# A nanobody interface on a phosphohistidine phosphatase

The target is a phosphohistidine phosphatase from Thalassobaculum, possibly a single domain of the protein. Its site is largely helical, with small nonpolar side chains among charged ones and loops along the margins.

Target sequence: MITLHLMRHAKSDWDGGEADHDRPLAPRGERAAAAMAVYCRQQGIAPDFVLCSSARRTRDTLEILRAGLPEGVPVETTRDIYMASAAQLVARLKSIPVRARVALVIGHNPGMEDAVGLLTGAGVGVKFPTCALATLEAASGWAALAPKGADLRRFITPKDLV

Starting nanobody (VHH) sequence: QVQLVESGGGLVQAGGSLRLSCAASGSIFLIVVKGWYRQAPGKQRELVAVIGYLGRTKYADSVEGRSTISSDNAKNTVYLQLSSLKPEDTAVYYCNAEAVPLGPKIRFEDYWGQGTQVTVSS

Co-folded model of the target and the binder:
Amino acid sequence: MITLHLMRHAKSDWDGGEADHDRPLAPRGERAAAAMAVYCRQQGIAPDFVLCSSARRTRDTLEILRAGLPEGVPVETTRDIYMASAAQLVARLKSIPVRARVALVIGHNPGMEDAVGLLTGAGVGVKFPTCALATLEAASGWAALAPKGADLRRFITPKDLV
Amino acid sequence: QVQLVESGGGLVQAGGSLRLSCAASGSIFLIVVKGWYRQAPGKQRELVAVIGYLGRTKYADSVEGRSTISSDNAKNTVYLQLSSLKPEDTAVYYCNAEAVPLGPKIRFEDYWGQGTQVTVSS
């Protein structure tokens, strides 16, 4: 059994003139990430592997979120999931190390929302806002992830917490 | 209970420099924004500088180019370096933090220090 946590990055700032990949979080996004960090701590969300898109907004989200995560969790930062489609994202998830049982993935929409739909068959049924977290469970390993092969166990947004 | 303690104030000659420090202590989960405000005699409290958790800064026009705010998130400490000080910089300088305290509820709260006096002589 594996557990997959999918998080969309926190709200980014559009006003600074940076290229898309380098846009920072907005102040509202930082507060949302802080709330999610508290949630992770309180709920015992304890990944043993983190896969993070190389974009500044996903890395910034992770930096704040770390306050609620286990110390020293291995992190892989990769461009492979920067603005990835659902298919590209799922293909990359199959390469998560076999020893990992609980992965956290921080990425982008529409790939995040679409990947939940692909893996669960039903999706979350609503929009997947910034900094929202979906938790999926699969009886398979990572390499055997397949359409409709996972169950949605949790969907939580910053609005649900504050 | 969360407390903010300022230090580094004092008397300085015009053109001089000071470094203010503010340490937050108590049951804190995370501080999202830290900053400095000041209040001169007979004036309203005004922003000097703020810094977010990820290092983004904002300065008041009156101190831009003469001040640097920085932070050490691991120590819950914020610093304000003031240089080229003028008599009009004379004020009580207050530390402010917006933070999430440890506890069952997820809420953001504002905390203020008691202030440190900066006096700039001619």
């Amino acid at each position: 059994m594996i557990t997959l946590h999918l998080m969309r990055h926190a709200k980014s700032d559009w006003d600074g003139g940076e290229a898309d990949h380098d846009r920072p979080l907005a102040p509202r996004g930082e507060r949302a990430a802080a709330a999610m960090a508290v949630y992770c701590r309180q709920q015992g969300i304890a990944p043993d592997f983190v896969l993070c898109s190389s974009a500044r907004r996903t890395r910034d989200t992770l930096e704040i979120l770390r306050a609620g995560l286990p110390e020293g969790v291995p992190v892989e930062t990769t461009r492979d999931i920067y603005m990835a489609s659902a298919a590209q994202l799922v293909a990359r998830l199959k390469s998560i190390p076999v020893r990992a049982r609980v992965a956290l993935v921080i990425g982008h929409n529409p790939g995040m929302e679409d990947a939940v739909g692909l893996l669960t068959g039903a999706g979350v049924g609503v929009k997947f806002p910034t900094c929202a977290l979906a938790t999926l469970e699969a009886a398979s390993g990572w390499a055997a992830l397949a359409p409709k092969g996972a169950d949605l166990r949790r969907f939580i947004t910053p609005k649900d917490l504050v | 209970q969360v407390q903010l303690v300022e230090s580094g104030g004092g008397l300085v000659q015009a053109g001089g420099s000071l470094r203010l420090s503010c340490a937050a202590s108590g049951s804190i989960f995370l501080i999202v924004v830290k900053g400095w405000y000041r209040q001169a005699p007979g004036k309203q409290r005004e922003l000097v500088a703020v810094i977010g958790y990820l290092g983004r800064t904002k300065y008041a026009d009156s101190v831009e180019g003469r001040s640097t705010i920085s932070s050490d998130n691991a120590k819950n400490t914020v610093y304000l370096q003031l240089s080229s000080l003028k008599p009009e910089d004379t004020a009580v300088y207050y530390c402010n933090a917006e933070a999430v305290p440890l506890g069952p509820k997820i809420r953001f709260e504002d905390y203020w220090g008691q202030g440190t006096q900066v006096t700039v002589s001619s």

Numbering runs sequentially along each chain and follows no antibody scheme. All structures are computed, and each outcome reflects a prediction about the interface rather than a measured affinity. Edits always refer to the binder, and each variant is compared with its parent, the best design up to that point.

## CDR2 and CDR3 contacts

L54Y/R56F alters CDR2, where L54 lies against target L25, E30, D60, E63 and I64, and binder R56 forms a salt bridge with target D13 and a hydrogen bond to the L25 backbone. Binding-wise, the variant is predicted to be severely impaired. No reliable pose emerges, so crowding by the rings and loss of charge pairing remain conjectures.

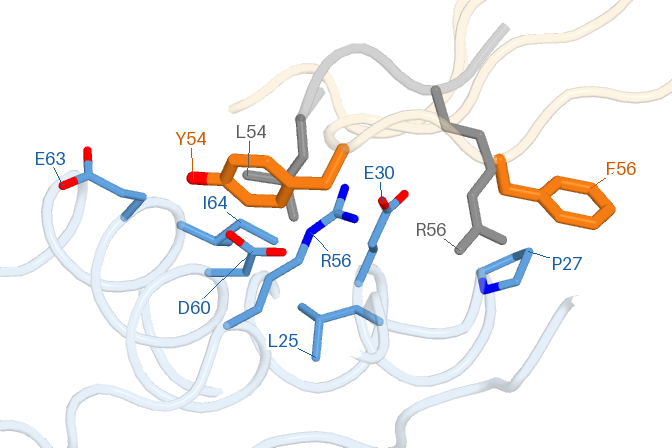
L54Y/R56F beside target L25, E30, D60 and I64, with old side chains gray, new ones orange and target residues blue. Only one of the repeated predictions is pictured each time, with dashes for its possible hydrogen bonds; the text counts only contacts that most of the models share.

R56P replaces only the arginine that reaches target D13 and L25. It makes predicted binding weaker. Proline merely grazes target E30 and can supply neither the salt bridge nor the hydrogen bond, which probably explains the loss.

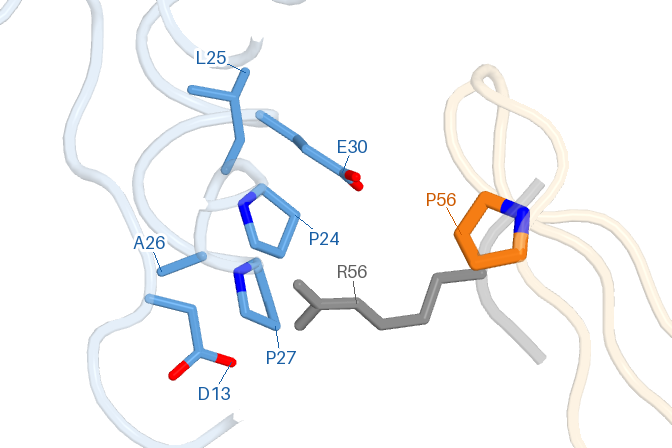
R56P with target D13, P24, L25 and E30.

Y53R/R56H changes the same arginine along with Y53, which rests on target E63 and I64. The modelled association seems to deteriorate sharply. R53 only brushes target E30, while H56 makes glancing contact with target P24, L25, E30 and R56. Histidine, shorter and mostly neutral, is probably a poor partner for D13, although either edit may contribute.

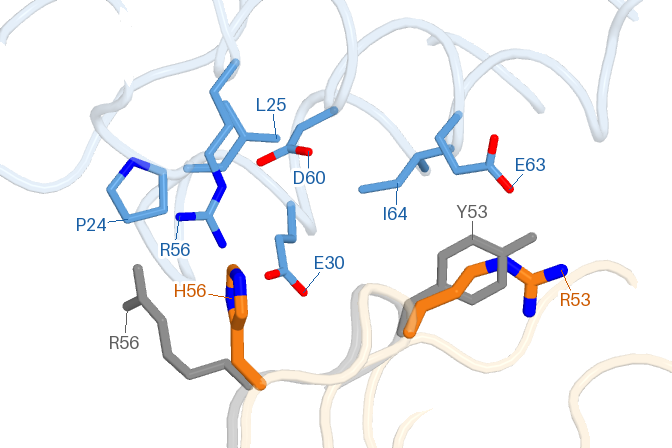
Y53R/R56H with target L25, E30, E63 and I64.

I106M edits a CDR3 residue seated among target A35, V38, Y39 and L161. Predicted binding comes out about equal to the parent's. Methionine moves to target R41 and Q42, and the binder's G103 loses its backbone hydrogen bond to Q42. The new contacts may offset those lost; the parent stays.

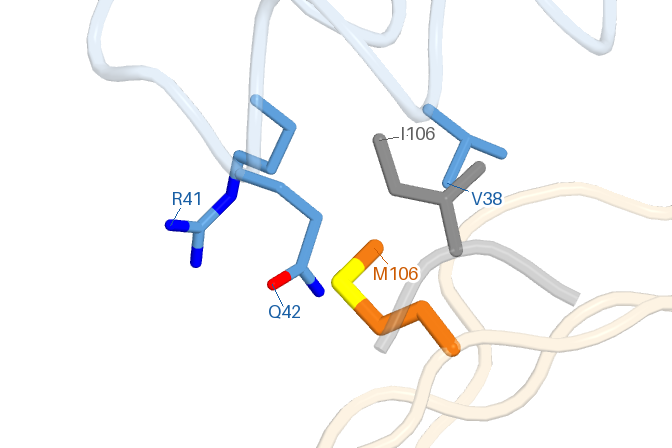
I106M with target V38, R41 and Q42, the old binder laid onto the new pose.

Y53R alone removes the ring from target E63 and I64. Binding-wise, this variant is predicted to be impaired. Arginine skims target E30 without forming a salt bridge, suggesting that covering I64 matters more here than offering a positive charge.

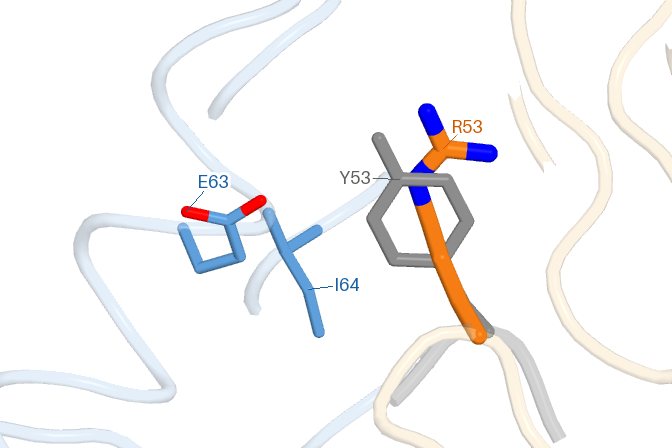
Y53R with target E63 and I64.

## CDR1 and the neighbouring loops

F29Y adds a hydroxyl to a CDR1 ring touching target A37, V38, R41 and A67. The edit makes predicted binding stronger and enters the parent. Tyrosine keeps V38 and R41, leaves the alanines and hydrogen-bonds to target Q42, which the binder's I106 now also touches. The added polar contact plausibly accounts for the gain in this background.

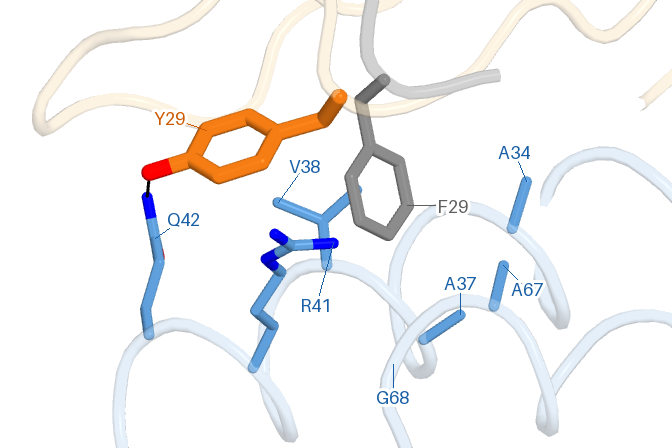
F29Y with target A37, V38, R41, Q42 and A67.

L30F/G103S changes a leucine touching target A34 and a glycine whose backbone bonds to target Q42. The modelled association seems to hold, and the parent is retained. F30 extends to target I64 and A67 without evident benefit, while serine preserves a hydrogen bond that needs no particular side chain.

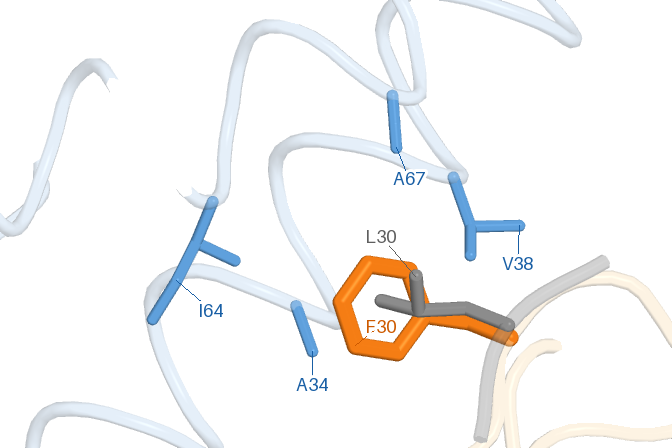
L30F with target A34, I64 and A67.

V32L/G52R enlarges V32 of CDR1, which grazes target A34, and G52 of CDR2, which grazes target E30. Predicted binding comes out stronger than the parent's, and both edits are carried forward. L32 lies against target E30 and R31, while R52 covers target P27 and forms a salt bridge with E30. The longer side chains apparently bridge a gap, though their individual shares are unknown.

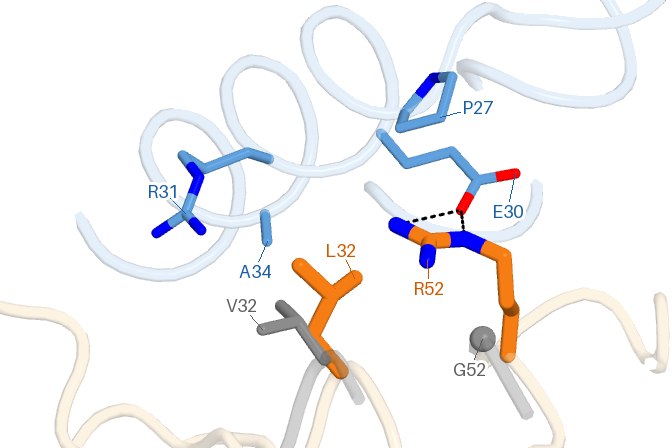
V32L/G52R with target P27, E30, R31 and A34.

Y29F/A99V removes the hydroxyl bonded to target Q42 and enlarges a CDR3 residue with no steady target contact. Binding-wise, the variant is predicted to be improved, and it becomes the parent. F29 spans target A37, V38, R41, A67 and G68, and the binder's L32 gains target A34, although V100 and I106 lose some contacts. V99 still makes no steady contact. Since tyrosine was favored earlier, the gain may reflect the changed background or an indirect effect of V99 on the loop.

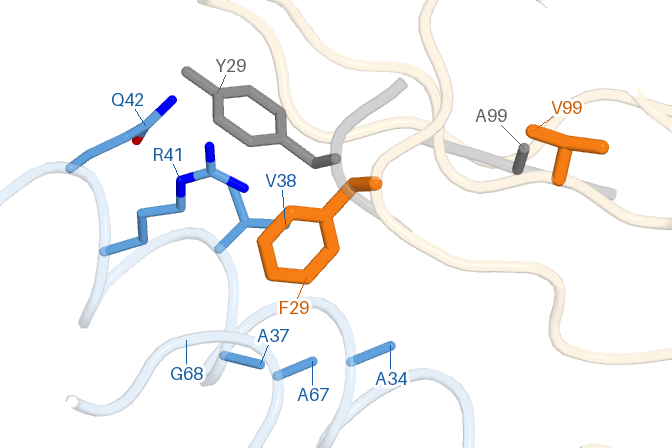
Y29F/A99V with target A37, V38, R41, Q42, A67 and G68.

## Around target E30 and I64

L32V/R56S shortens the leucine on target E30, R31 and A34 and the arginine that engages target D13, P24 and L25 while lying near the target's own R56. The pair makes predicted binding weaker. Valine scarcely reaches A34, serine has no steady contact, and the binder's L30 also loses A34. Relief from the neighbouring positive charge apparently does not repay these losses.

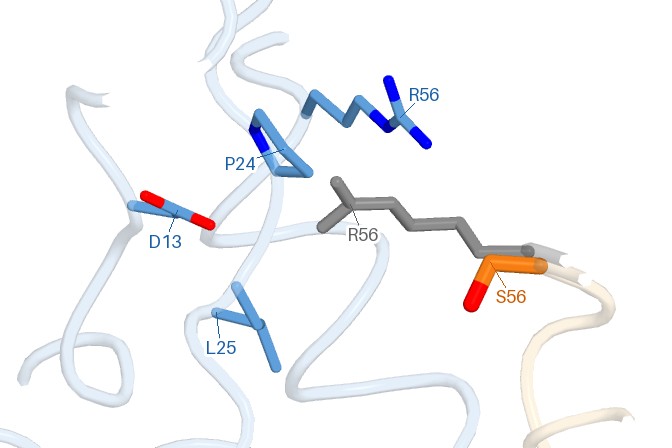
R56S with target D13, P24, L25 and R56.

Y53F removes the hydroxyl from the ring resting on target I64. The modelled association seems to hold, and the parent keeps tyrosine. Phenylalanine touches target E63 and I64. Together with Y53R, this suggests that the ring matters and its hydroxyl is dispensable.

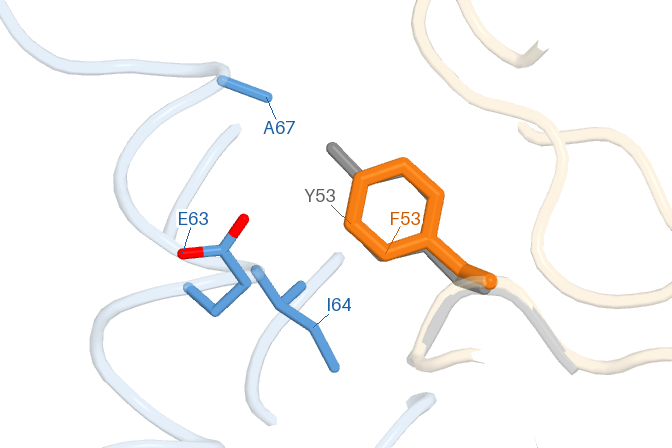
Y53F with target E63, I64 and A67.

L32V/R52G reverts the residues that cover target P27, E30, R31 and A34. Predicted binding comes out far weaker than the parent's. Valine makes only marginal contact, and glycine leaves E30 without its salt bridge. This supports the value of the pair without separating its members.

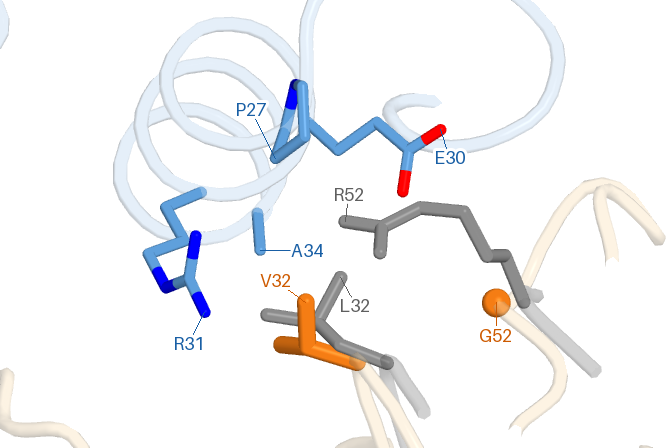
L32V/R52G with target P27, E30, R31 and A34.

## The helical face and its margins

I31V/K105I edits CDR1 and CDR3 residues that have no steady target contact. Binding-wise, the variant is predicted to be unchanged, and it is not adopted. Neither replacement engages the target, which probably explains the tolerance, although the binder's L32 slips off target E30.

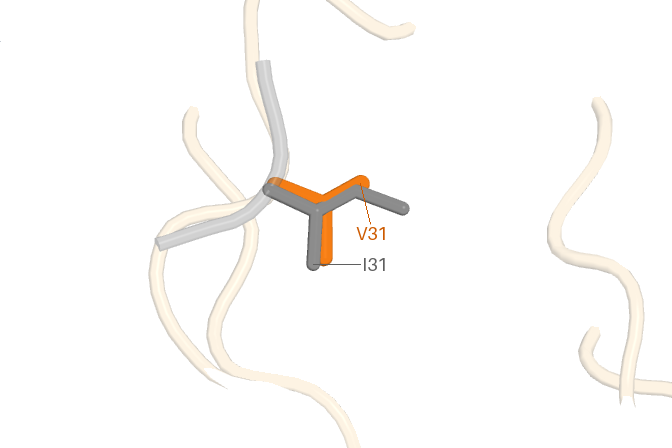
I31V, with no target residue near enough to be drawn.

L30M/F108D replaces the leucine on target A34 and the CDR3 ring on target R31. It makes predicted binding weaker. Methionine shifts to target I64, the binder's L32 loses target E30, and aspartate hardly reaches R31. An acid might be expected to suit arginine, but this short one forms no salt bridge and gives up the ring's broad surface. Either edit could be responsible.

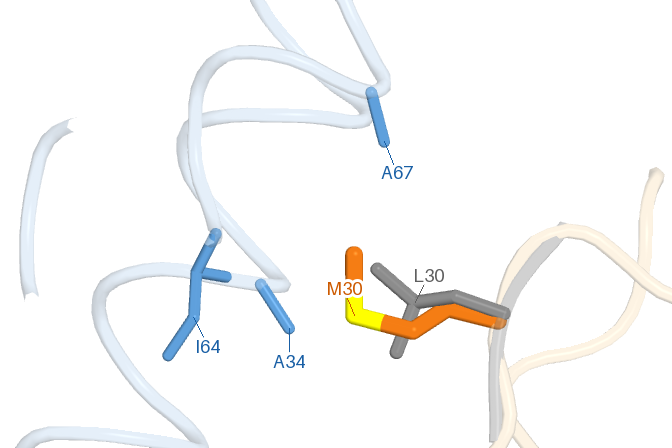
L30M with target A34, I64 and A67.

L32S/G103R changes the leucine on target E30, R31 and A34 and the glycine bonded to target Q42. The modelled association seems to deteriorate. Serine has no steady contact; R103 keeps the backbone bond, but the binder's P104 loses its own to Q42. Despite new backbone bonds to target L25 and L161, the missing leucine may be the main cost, consistent with both variants containing L32V.

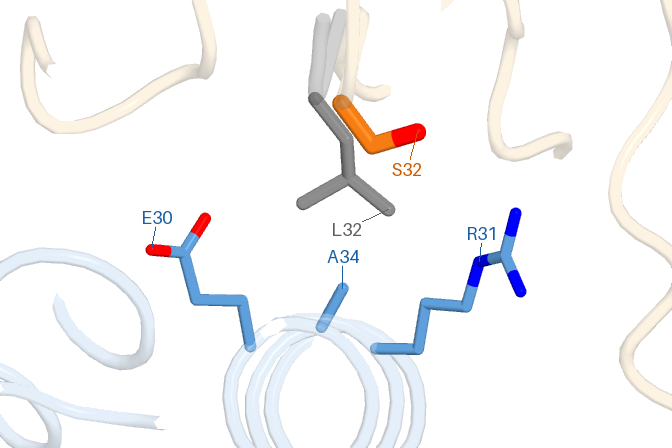
L32S with target E30, R31 and A34.

F29K/R52K replaces the ring spanning target A37, V38, R41, A67 and G68 and the arginine on target P27 and E30. Predicted binding comes out far weaker than the parent's. K29 retains V38 and bonds to R41 through backbone, while K52 keeps the E30 salt bridge but loses P27. The binder's R56 also loses target D13. Keeping a charge at 52 apparently cannot compensate for so much lost contact.

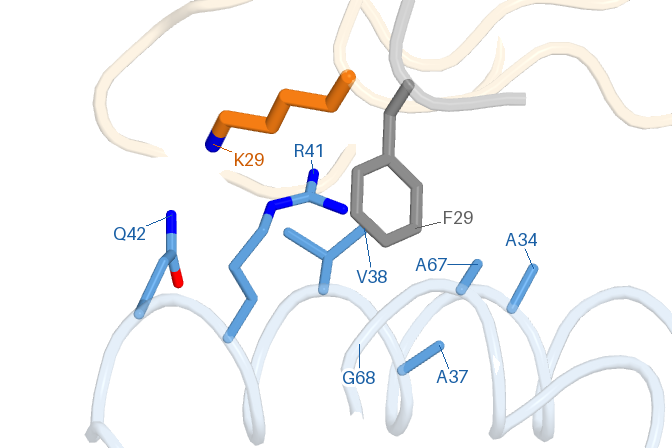
F29K with target A37, V38, R41, A67 and G68.

F29Q/G103S changes that same ring and the glycine at target Q42. Binding-wise, the variant is predicted to be impaired. Q29 touches target V38 and hydrogen-bonds to R41 but abandons A37, A67 and G68, and the salt bridge to target D13 again disappears. S103 keeps its backbone bond and was tolerated alongside L30F, so the lost ring is the likelier cause.

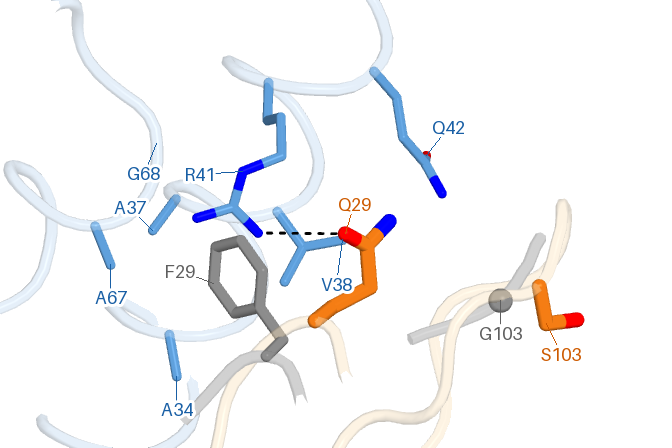
F29Q/G103S with target A37, V38, R41, Q42 and A67.

L30I/L54R alters the leucines on target A34 and on target E30, D60, E63 and I64. It makes predicted binding much weaker. I30 touches target A34, I64 and A67, while R54 forms a salt bridge with target D60 but approaches the like-charged target R59. The pose shifts, pulling the binder's F29 off target A37, V38 and R41. Arginine may fit poorly in leucine's space, although neither edit is isolated.

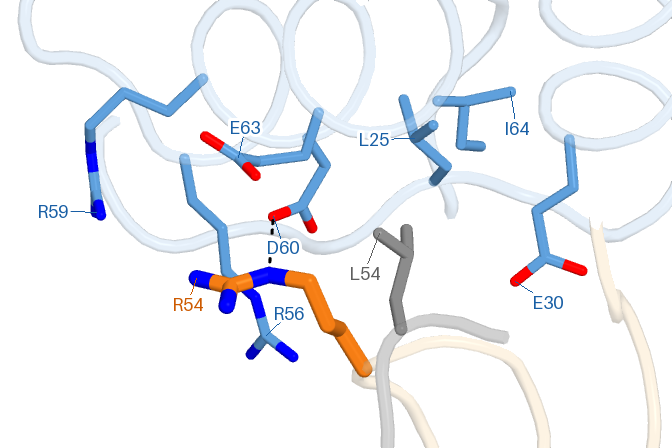
L54R with target R56, R59, D60, E63 and I64.

## The complex as a whole

The best design is the Y29F/A99V variant, which differs from the start by V32L/G52R/A99V. Its interface is modelled with confidence, and its predicted binding is far stronger than the starting nanobody's.

Final sequence: QVQLVESGGGLVQAGGSLRLSCAASGSIFLILVKGWYRQAPGKQRELVAVIRYLGRTKYADSVEGRSTISSDNAKNTVYLQLSSLKPEDTAVYYCNAEVVPLGPKIRFEDYWGQGTQVTVSS

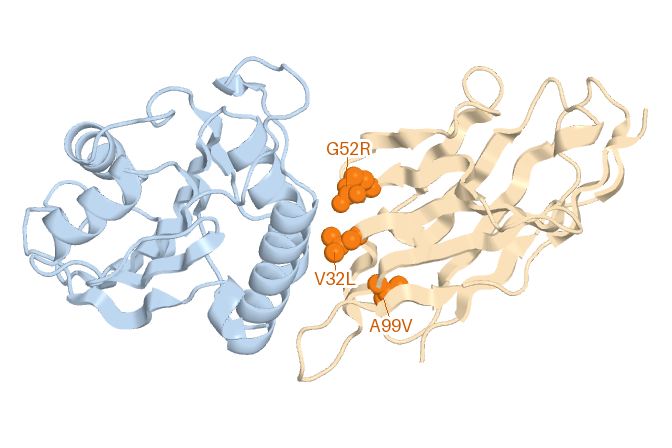
The final complex, with the target pale blue, the binder pale orange and side chains that differ from the start as orange spheres.

The predictions favor nonpolar coverage of the helices combined with well-placed arginines. Binder position 29 suits an aromatic ring over target V38 and R41, and 53 a ring over target I64. Leucine suits 32, against target E30, R31 and A34, and 54, between target E30 and I64. Arginine at 52 pairs with target E30 while covering P27, and arginine at 56 engages target D13 and the L25 backbone. In CDR3, the model has E98 and F108 meeting target R31, and the backbone at 103 and 104 bonding to target Q42. Position 106 accepts isoleucine or methionine, and binder positions 31 and 105 appear permissive.

The predictions disfavor short side chains at 32 and 52, loss of arginine at 56, and flexible polar or charged replacements at 29, 53 and 54. Most of these preferences rest on paired edits, so the evidence is most direct at 53 and 56. A new salt bridge or hydrogen bond is not expected to help if it costs the surrounding fit.